# Fitting a nanobody to a prolyl-tRNA synthetase associated domain

The surface this nanobody covers combines a cluster of arginines, a hydrophobic patch of leucine and phenylalanine, and a loop bearing a tyrosine. It belongs to a prolyl-tRNA synthetase associated domain-containing protein from Eubacteriales.

Target: MNMDTEKRVYETLDLLEIKYYKHEHIPVYTIEDADKLEIDLKGMLCKNLFLRNRKGDIHYLIILDENKRLDLKELAKQIGSSSLSFASEYRLFRYLGLAPGSVSPFGLINDKEKEVIVLMDRDIASAEIVNFHPNVNNVTLELSYDDFEKFIRWQKNQYSFVDI

Starting nanobody: QVQLQESGGGLVQPGGSLRLSCAASGFIVSVFVLSWVRQAPGEGREWVSSIEPNGSDIYYADSVKGRFTIARDNVKNTLYLLMDSLKSDDTAVYYCARADEDYPEPSWGQGTQVTVSS

Co-folded model of the target and the binder:
């Protein structure tokens, strides 16, 4: 499961002196579960989608507002990729050490070879506060966007902004 | 809404063959991993096979490897399971499933009954 991964997220954030606030809640397995959450979150709640190109030799982690909808054809055009599709749970585990339903940018800690390319929706950079799951589905971490970007830069994965 | 409709089940003798189909709609089918899952009477659900969007990255449970073939047609938005050399242990309701991009619980169809009996 993701128990060691969650602990490693907190250890990494502490090492980087990143201030975060932890919101504990019931595990979310379905959209109905998400609709029942009674958490007042400041800032933007982000969702994270793990994608592959047609050949399956390039993988992307796209980070966007959970309320936005991603058009994979438009994204592929924007980044100059072949057709994009969702990566399997086997690829998710192989590259990010994550289970389905717990995809987060903090899974980048597990990408030792820095193979995953990070795509950040430009709207995220306009948020003062962003929220993510720390590789588990019953916790949400709140942190400043500036500290989130600090984490991303520290990971040394290739990353760029996109317009969704 | 996500809609998954299985068909093609039935009664067949051991050693026989069946082809299951799943018509998918309400989402962009060609960008999702699709799976077959089965549930025997009194048992939990058992994963059978998965196929990635490109149609060439395919996974099977050991219990069906070599006997079952998964395929997809992204033009017709249809998932298939070709079942050969059927055994009584293959008796189950077979479900078409799509992984949810945000949540652990997949979307399921209504299922189609496969019965292998002499």
């Amino acid at each position: 499961m993701n128990m060691d991964t969650e602990k490693r997220v907190y250890e990494t954030l502490d090492l980087l002196e990143i201030k975060y606030y932890k919101h504990e809640h019931i595990p979310v397995y379905t959209i109905e579960d998400a609709d029942k959450l009674e958490i007042d979150l400041k800032g933007m709640l982000c969702k994270n989608l793990f994608l592959r190109n047609r050949k399956g030799d390039i993988h992307y982690l796209i980070i966007l507002d959970e309320n936005k909808r991603l058009d994979l054809k438009e994204l592929a055009k924007q980044i100059g990729s072949s057709s994009l599709s969702f990566a399997s749970e086997y690829r998710l585990f192989r590259y990010l050490g994550l289970a389905p339903g717990s995809v987060s940018p903090f899974g980048l800690i597990n990408d030792k070879e820095k193979e995953v390319i990070v795509l950040m929706d430009r709207d995220i950079a306009s948020a003062e506060i962003v929220n993510f799951h720390p590789n588990v589905n019953n916790v949400t971490l709140e942190l400043s966007y500036d500290d989130f970007e600090k984490f991303i830069r520290w990971q040394k994965n290739q990353y760029s902004f996109v317009d969704i | 809404q996500v809609q998954l409709q299985e068909s093609g089940g039935g009664l067949v003798q051991p050693g026989g063959s069946l082809r299951l189909s799943c018509a998918a709609s309400g989402f962009i089918v060609s960008v999702f991993v699709l799976s077959w899952v089965r549930q025997a009477p009194g048992e939990g659900r058992e994963w059978v096979s998965s196929i990635e969007p490109n149609g060439s990255d395919i996974y099977y449970a050991d219990s069906v490897k070599g006997r079952f073939t998964i395929a997809r047609d992204n033009v017709k938005n249809t998932l298939y399971l070709l079942m050969d050399s059927l055994k009584s242990d293959d008796t189950a309701v077979y479900y078409c499933a799509r992984a949810d991009e945000d949540y652990p619980e997949p979307s399921w169809g209504q299922g189609t009954q496969v019965t292998v009996s002499s």

All structures and outcomes here come from prediction, not measurement. Numbering is sequential along each chain, with no antibody scheme. Each variant is made from, and compared with, the best design so far, called the reference.

## 1. Position 53

Problem: Does P to Y at position 53 strengthen or weaken the complex?

Solution: It is predicted to weaken it. The binder's proline, in CDR2, rests against target S85. Tyrosine may be too bulky here, though the variant cannot be placed reliably enough to tell.

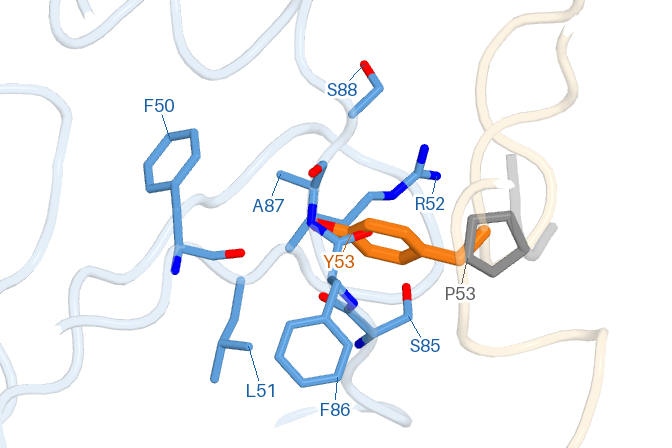
P to Y at position 53, overlaid on the reference pose, with the old side chain gray, the new one orange and target residues including S85 and F86 blue. In every panel, a dashed line is a polar contact in that particular model; some don't hold up in repeat predictions, and the text doesn't count them.

## 2. Position 54

Problem: How does N to G at position 54 look for binding?

Solution: Poor; predicted binding deteriorates. The asparagine only grazes target R52 and R54, and the variant's pose is uncertain, so contacts leave the loss unexplained.

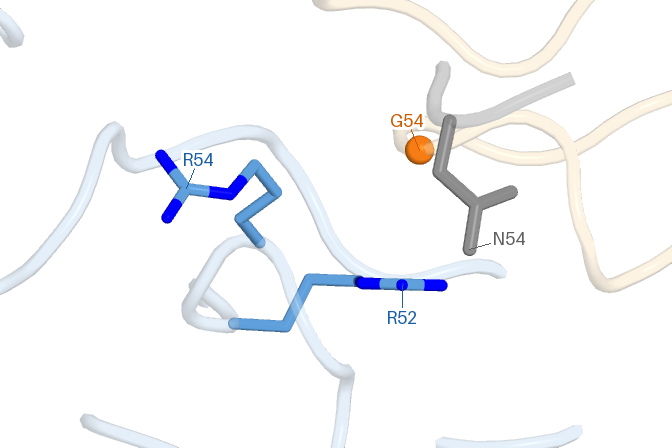
N to G at position 54, overlaid on the reference pose beside target R52 and R54.

## 3. Positions 52 and 105

Problem: Can a variant with E to S at position 52 and E to D at position 105 out-bind the reference?

Solution: No, it is predicted to fall far short. Binder E52 forms salt bridges with target R52 and R91, while binder E105 lies against target Y29 and T30. No dependable pose emerges, and neither substitution can be blamed alone.

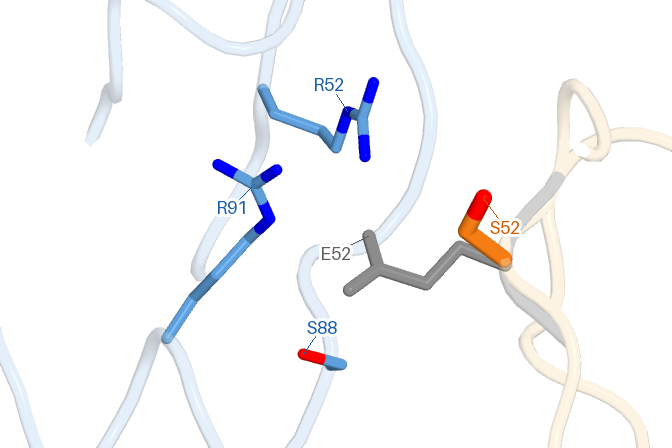
E to S at position 52, overlaid on the reference pose beside target R52, S88 and R91.

## 4. Position 102

Problem: What happens to affinity with D to E at position 102?

Solution: Predicted affinity rises sharply, and this variant becomes the reference. Aspartate scarcely reaches target K47, whereas glutamate packs against it, and binder Y103 gains a hydrogen bond to target E66. The extra reach apparently outweighs bringing a negative charge near E66.

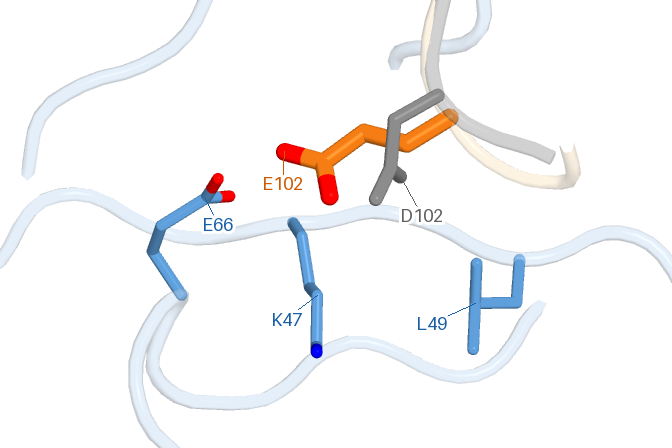
D to E at position 102, with target K47, L49 and E66.

## 5. Position 53

Problem: On this new reference, does P to Y at position 53 strengthen or weaken the complex?

Solution: It again weakens the modelled complex. Tyrosine touches target S85 and hydrogen-bonds to target R54, but binder E52 loses its packing against target R91. The large ring may make its contacts at a neighbour's expense.

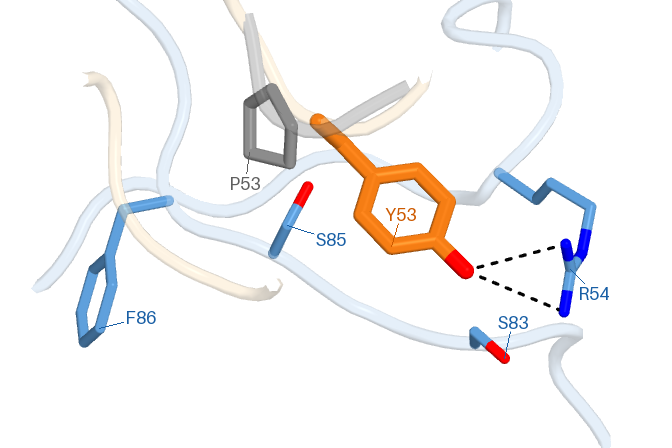
P to Y at position 53, with target R54 and S85.

## 6. Position 52

Problem: How does E to Y at position 52 look for binding?

Solution: Very poor; computed binding deteriorates greatly. Glutamate pairs with target R52 and R91 and hydrogen-bonds to target S88. The variant has no trustworthy pose, but a neutral ring cannot form those salt bridges, a likely reason for the loss.

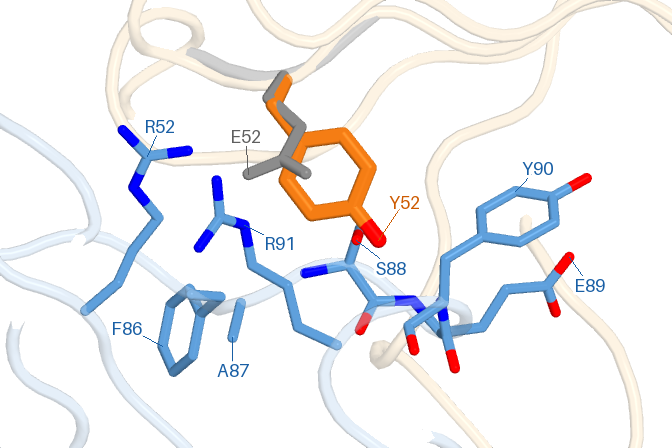
E to Y at position 52, overlaid on the reference pose beside target R52, S88 and R91.

## 7. Positions 31 and 54

Problem: Can V to I at position 31, together with N to F at position 54, beat the reference?

Solution: No, predicted binding is far weaker. Binder V31 nestles against target L72, S85 and F86, while binder N54 skirts target R52 and R54. Both substitutions add bulk, but their effects cannot be separated, and the resulting pose is unclear.

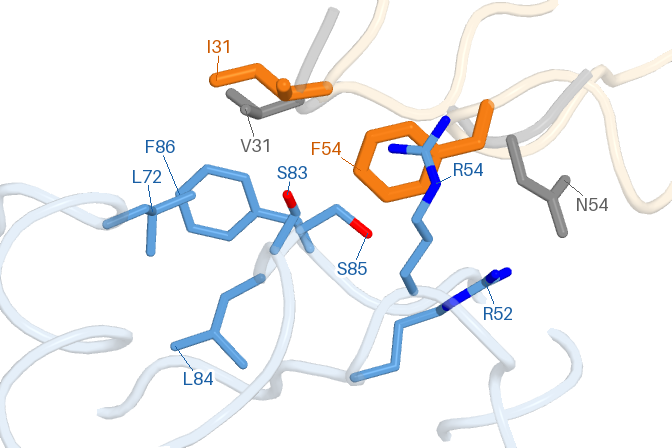
V to I at position 31 and N to F at position 54, with target R52, R54, L72 and F86.

## 8. Position 103

Problem: What happens to affinity with Y to I at position 103?

Solution: Predicted affinity falls. This CDR3 tyrosine spans target V28, Y29, T30, I31 and A34. Isoleucine loses V28, A34 and the hydrogen bond to target E66, suggesting that it is too small to cover the patch.

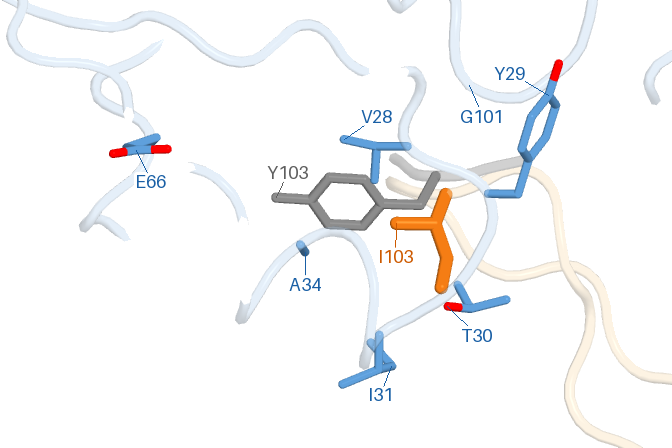
Y to I at position 103, with target V28 to I31, A34 and E66.

## 9. Position 53

Problem: Does P to S at position 53 strengthen or weaken the complex?

Solution: It strengthens the modelled complex and is carried forward. Serine hydrogen-bonds to target S85, which proline merely leans on, and binder E52 gains packing against target R52. A small polar group seems to suit this spot better than proline or tyrosine.

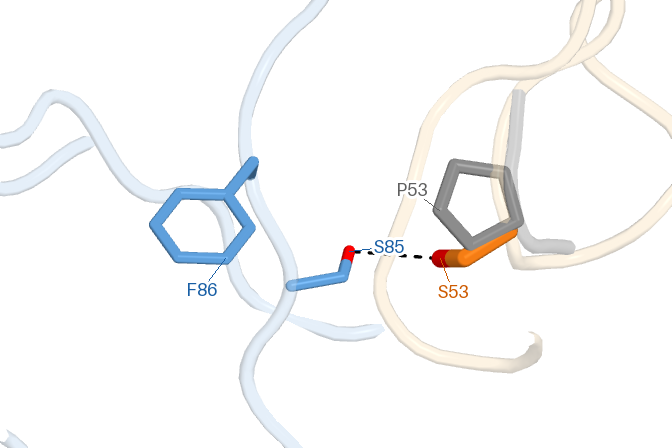
P to S at position 53, with target S85 and F86.

## 10. Position 103

Problem: How does Y to S at position 103 look for binding?

Solution: Very poor; expected binding drops steeply. The variant cannot be positioned with confidence, but serine is unlikely to cover target V28 to I31 and A34 as tyrosine does. As with isoleucine, lost surface is the probable cost.

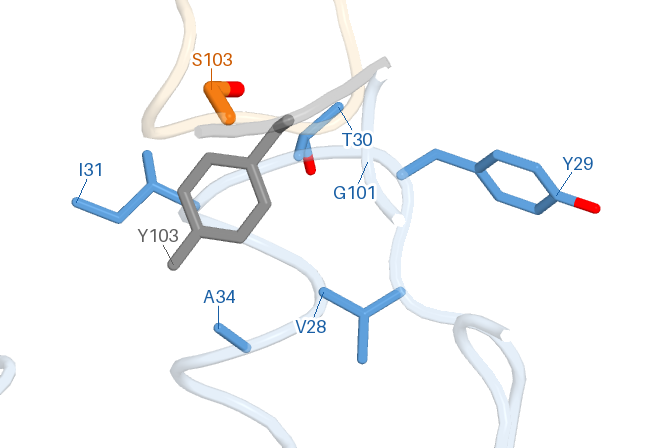
Y to S at position 103, overlaid on the reference pose beside target V28 to I31 and A34.

## 11. Position 105

Problem: Can the variant with E to W at position 105 out-bind the reference?

Solution: No, it trails far behind in the prediction. Tryptophan still touches target Y29 and T30, but the backbone-to-backbone hydrogen bond with Y29 disappears. The large ring may push the main chain out of alignment.

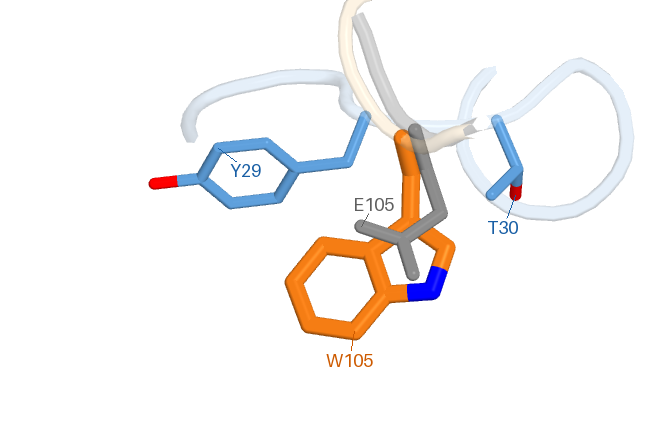
E to W at position 105, with target Y29 and T30.

## 12. Position 54

Problem: What happens to affinity with N to D at position 54?

Solution: Computed affinity falls sharply. In the current reference, asparagine hydrogen-bonds to the backbone of target R54. Aspartate trades this for a salt bridge with target R52, which loses its salt bridge to binder D57 and its packing with binder E52. The added acid appears to compete for an arginine already in use.

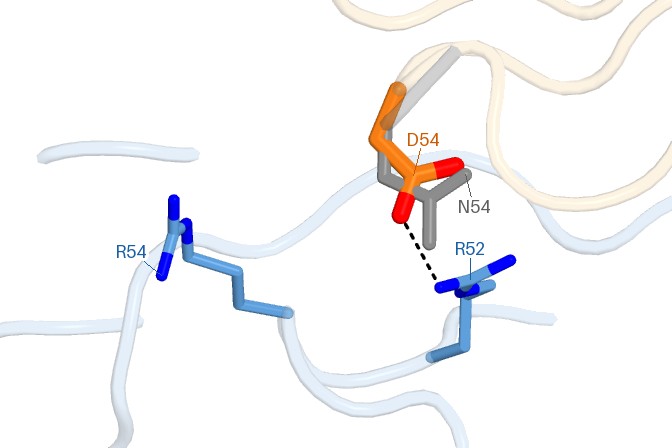
N to D at position 54, with target R52 and R54.

## 13. Positions 32 and 101

Problem: Do F to Y at position 32 and E to P at position 101 strengthen or weaken the complex?

Solution: Together they are predicted to strengthen it, and both join the reference. Position 32 still meets target F86, and position 101 target L49 and F86, so contacts do not explain the gain. Proline may suit this hydrophobic patch better than an acid, but neither substitution is tested alone.

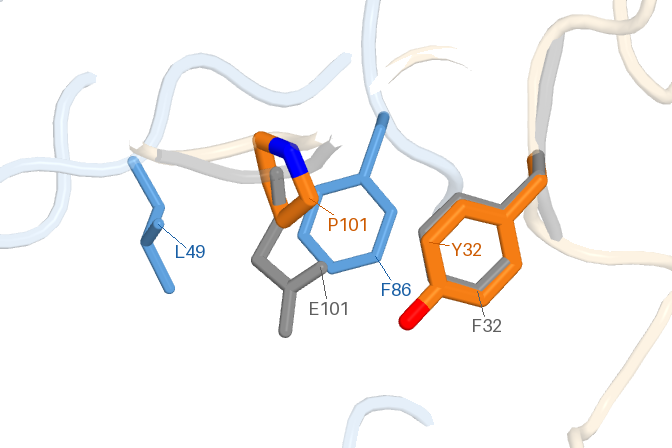
F to Y at position 32 and E to P at position 101, with target L49 and F86.

## 14. Position 57

Problem: How does D to E at position 57 look for binding?

Solution: Poor; modelled binding declines. Aspartate pairs with target R52 and R91, glutamate only with R91. Binder E52 also loses packing against both arginines and target S88. With the charge unchanged, length seems to be the problem.

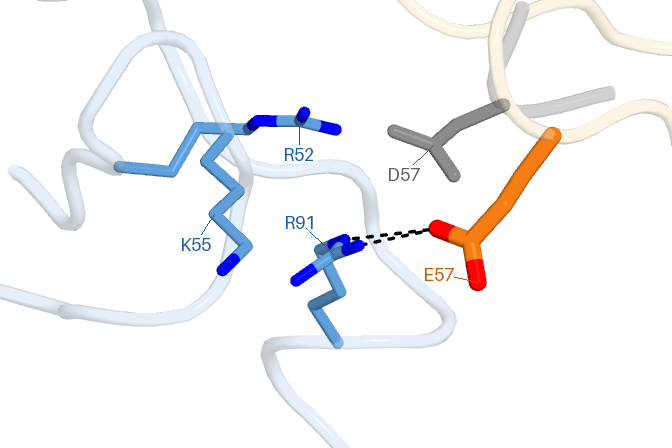
D to E at position 57, with target R52, K55 and R91.

## 15. Position 59

Problem: Can the variant with Y to F at position 59 out-bind the reference?

Solution: No, it is predicted to fall short. The ring stays against target Y90, but the hydrogen bond to target S88 leaves with the hydroxyl. Binder E52 also loses packing against target R52, and binder N54 its bond to target R54, so the hydroxyl may steady CDR2.

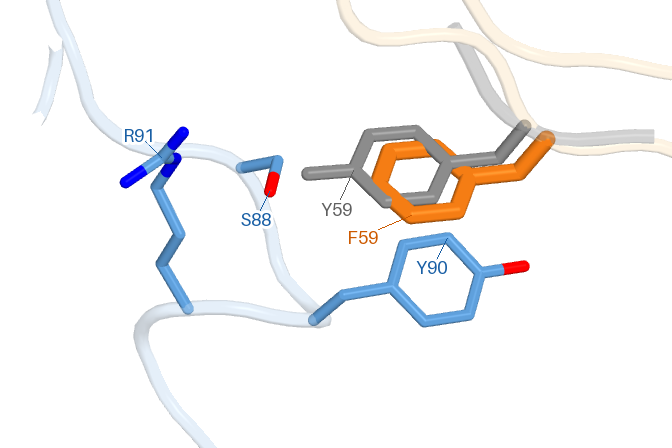
Y to F at position 59, with target S88, Y90 and R91.

## 16. Position 102

Problem: What happens to affinity with E to Q at position 102?

Solution: Predicted affinity holds about steady, and the reference keeps glutamate. That glutamate now forms a salt bridge with target K47 but sits near the negative target E66. Glutamine keeps the K47 packing and hydrogen-bonds to E66, so lost attraction and relieved repulsion may cancel.

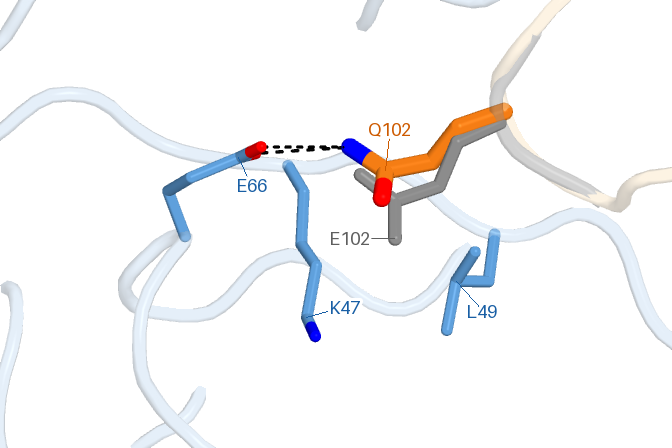
E to Q at position 102, with target K47, L49 and E66.

## 17. Position 31

Problem: Does V to H at position 31 strengthen or weaken the complex?

Solution: Neither, to judge by the prediction, so valine stays. Histidine gives up contact with target S85 but retains target L72 and F86, including the backbone hydrogen bond to F86, which may be what matters.

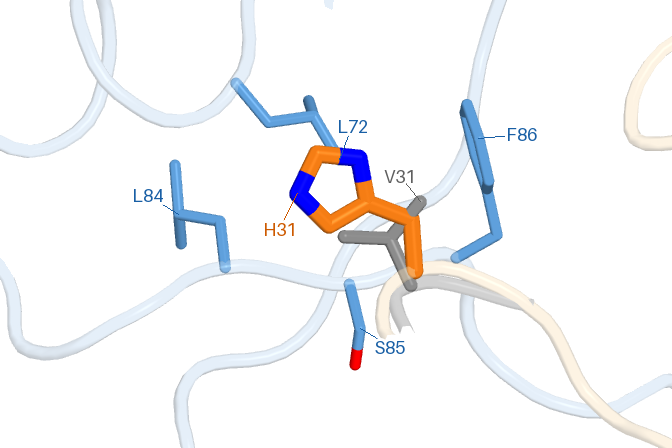
V to H at position 31, with target L72, S85 and F86.

## What this target wants

The best design overall: QVQLQESGGGLVQPGGSLRLSCAASGFIVSVYVLSWVRQAPGEGREWVSSIESNGSDIYYADSVKGRFTIARDNVKNTLYLLMDSLKSDDTAVYYCARADPEYPEPSWGQGTQVTVSS

It carries F to Y at position 32, P to S at 53, E to P at 101 and D to E at 102, and is predicted to bind far better than the start.

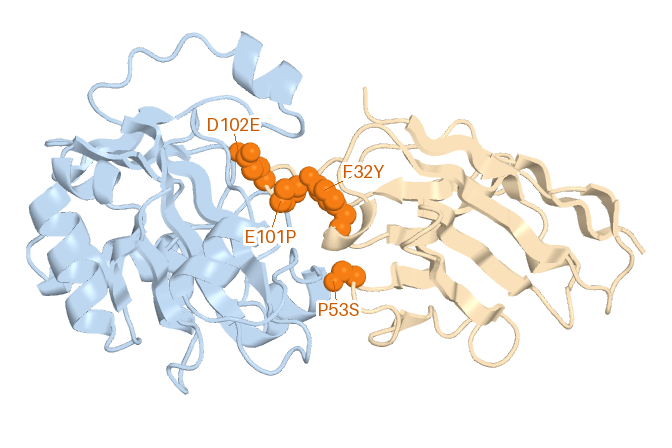
The final complex, with the target pale blue, the binder pale orange and side chains that differ from the start as orange spheres.

Against target R52 and R91, the predictions favor glutamate at binder position 52 and aspartate at 57, supported by hydrogen bonds from binder S53, N54 and Y59. Around target F86, they favor uncharged packing from binder positions 31, 32 and 101.

In CDR3, they favor the reach of glutamate or glutamine at 102, a broad tyrosine at 103, and a residue at 105 that preserves the backbone bond to target Y29. They argue against large rings at binder positions 52, 53 and 105, glycine or another acid at 54, lengthening 57, removing the hydroxyl at 59 and shrinking 103.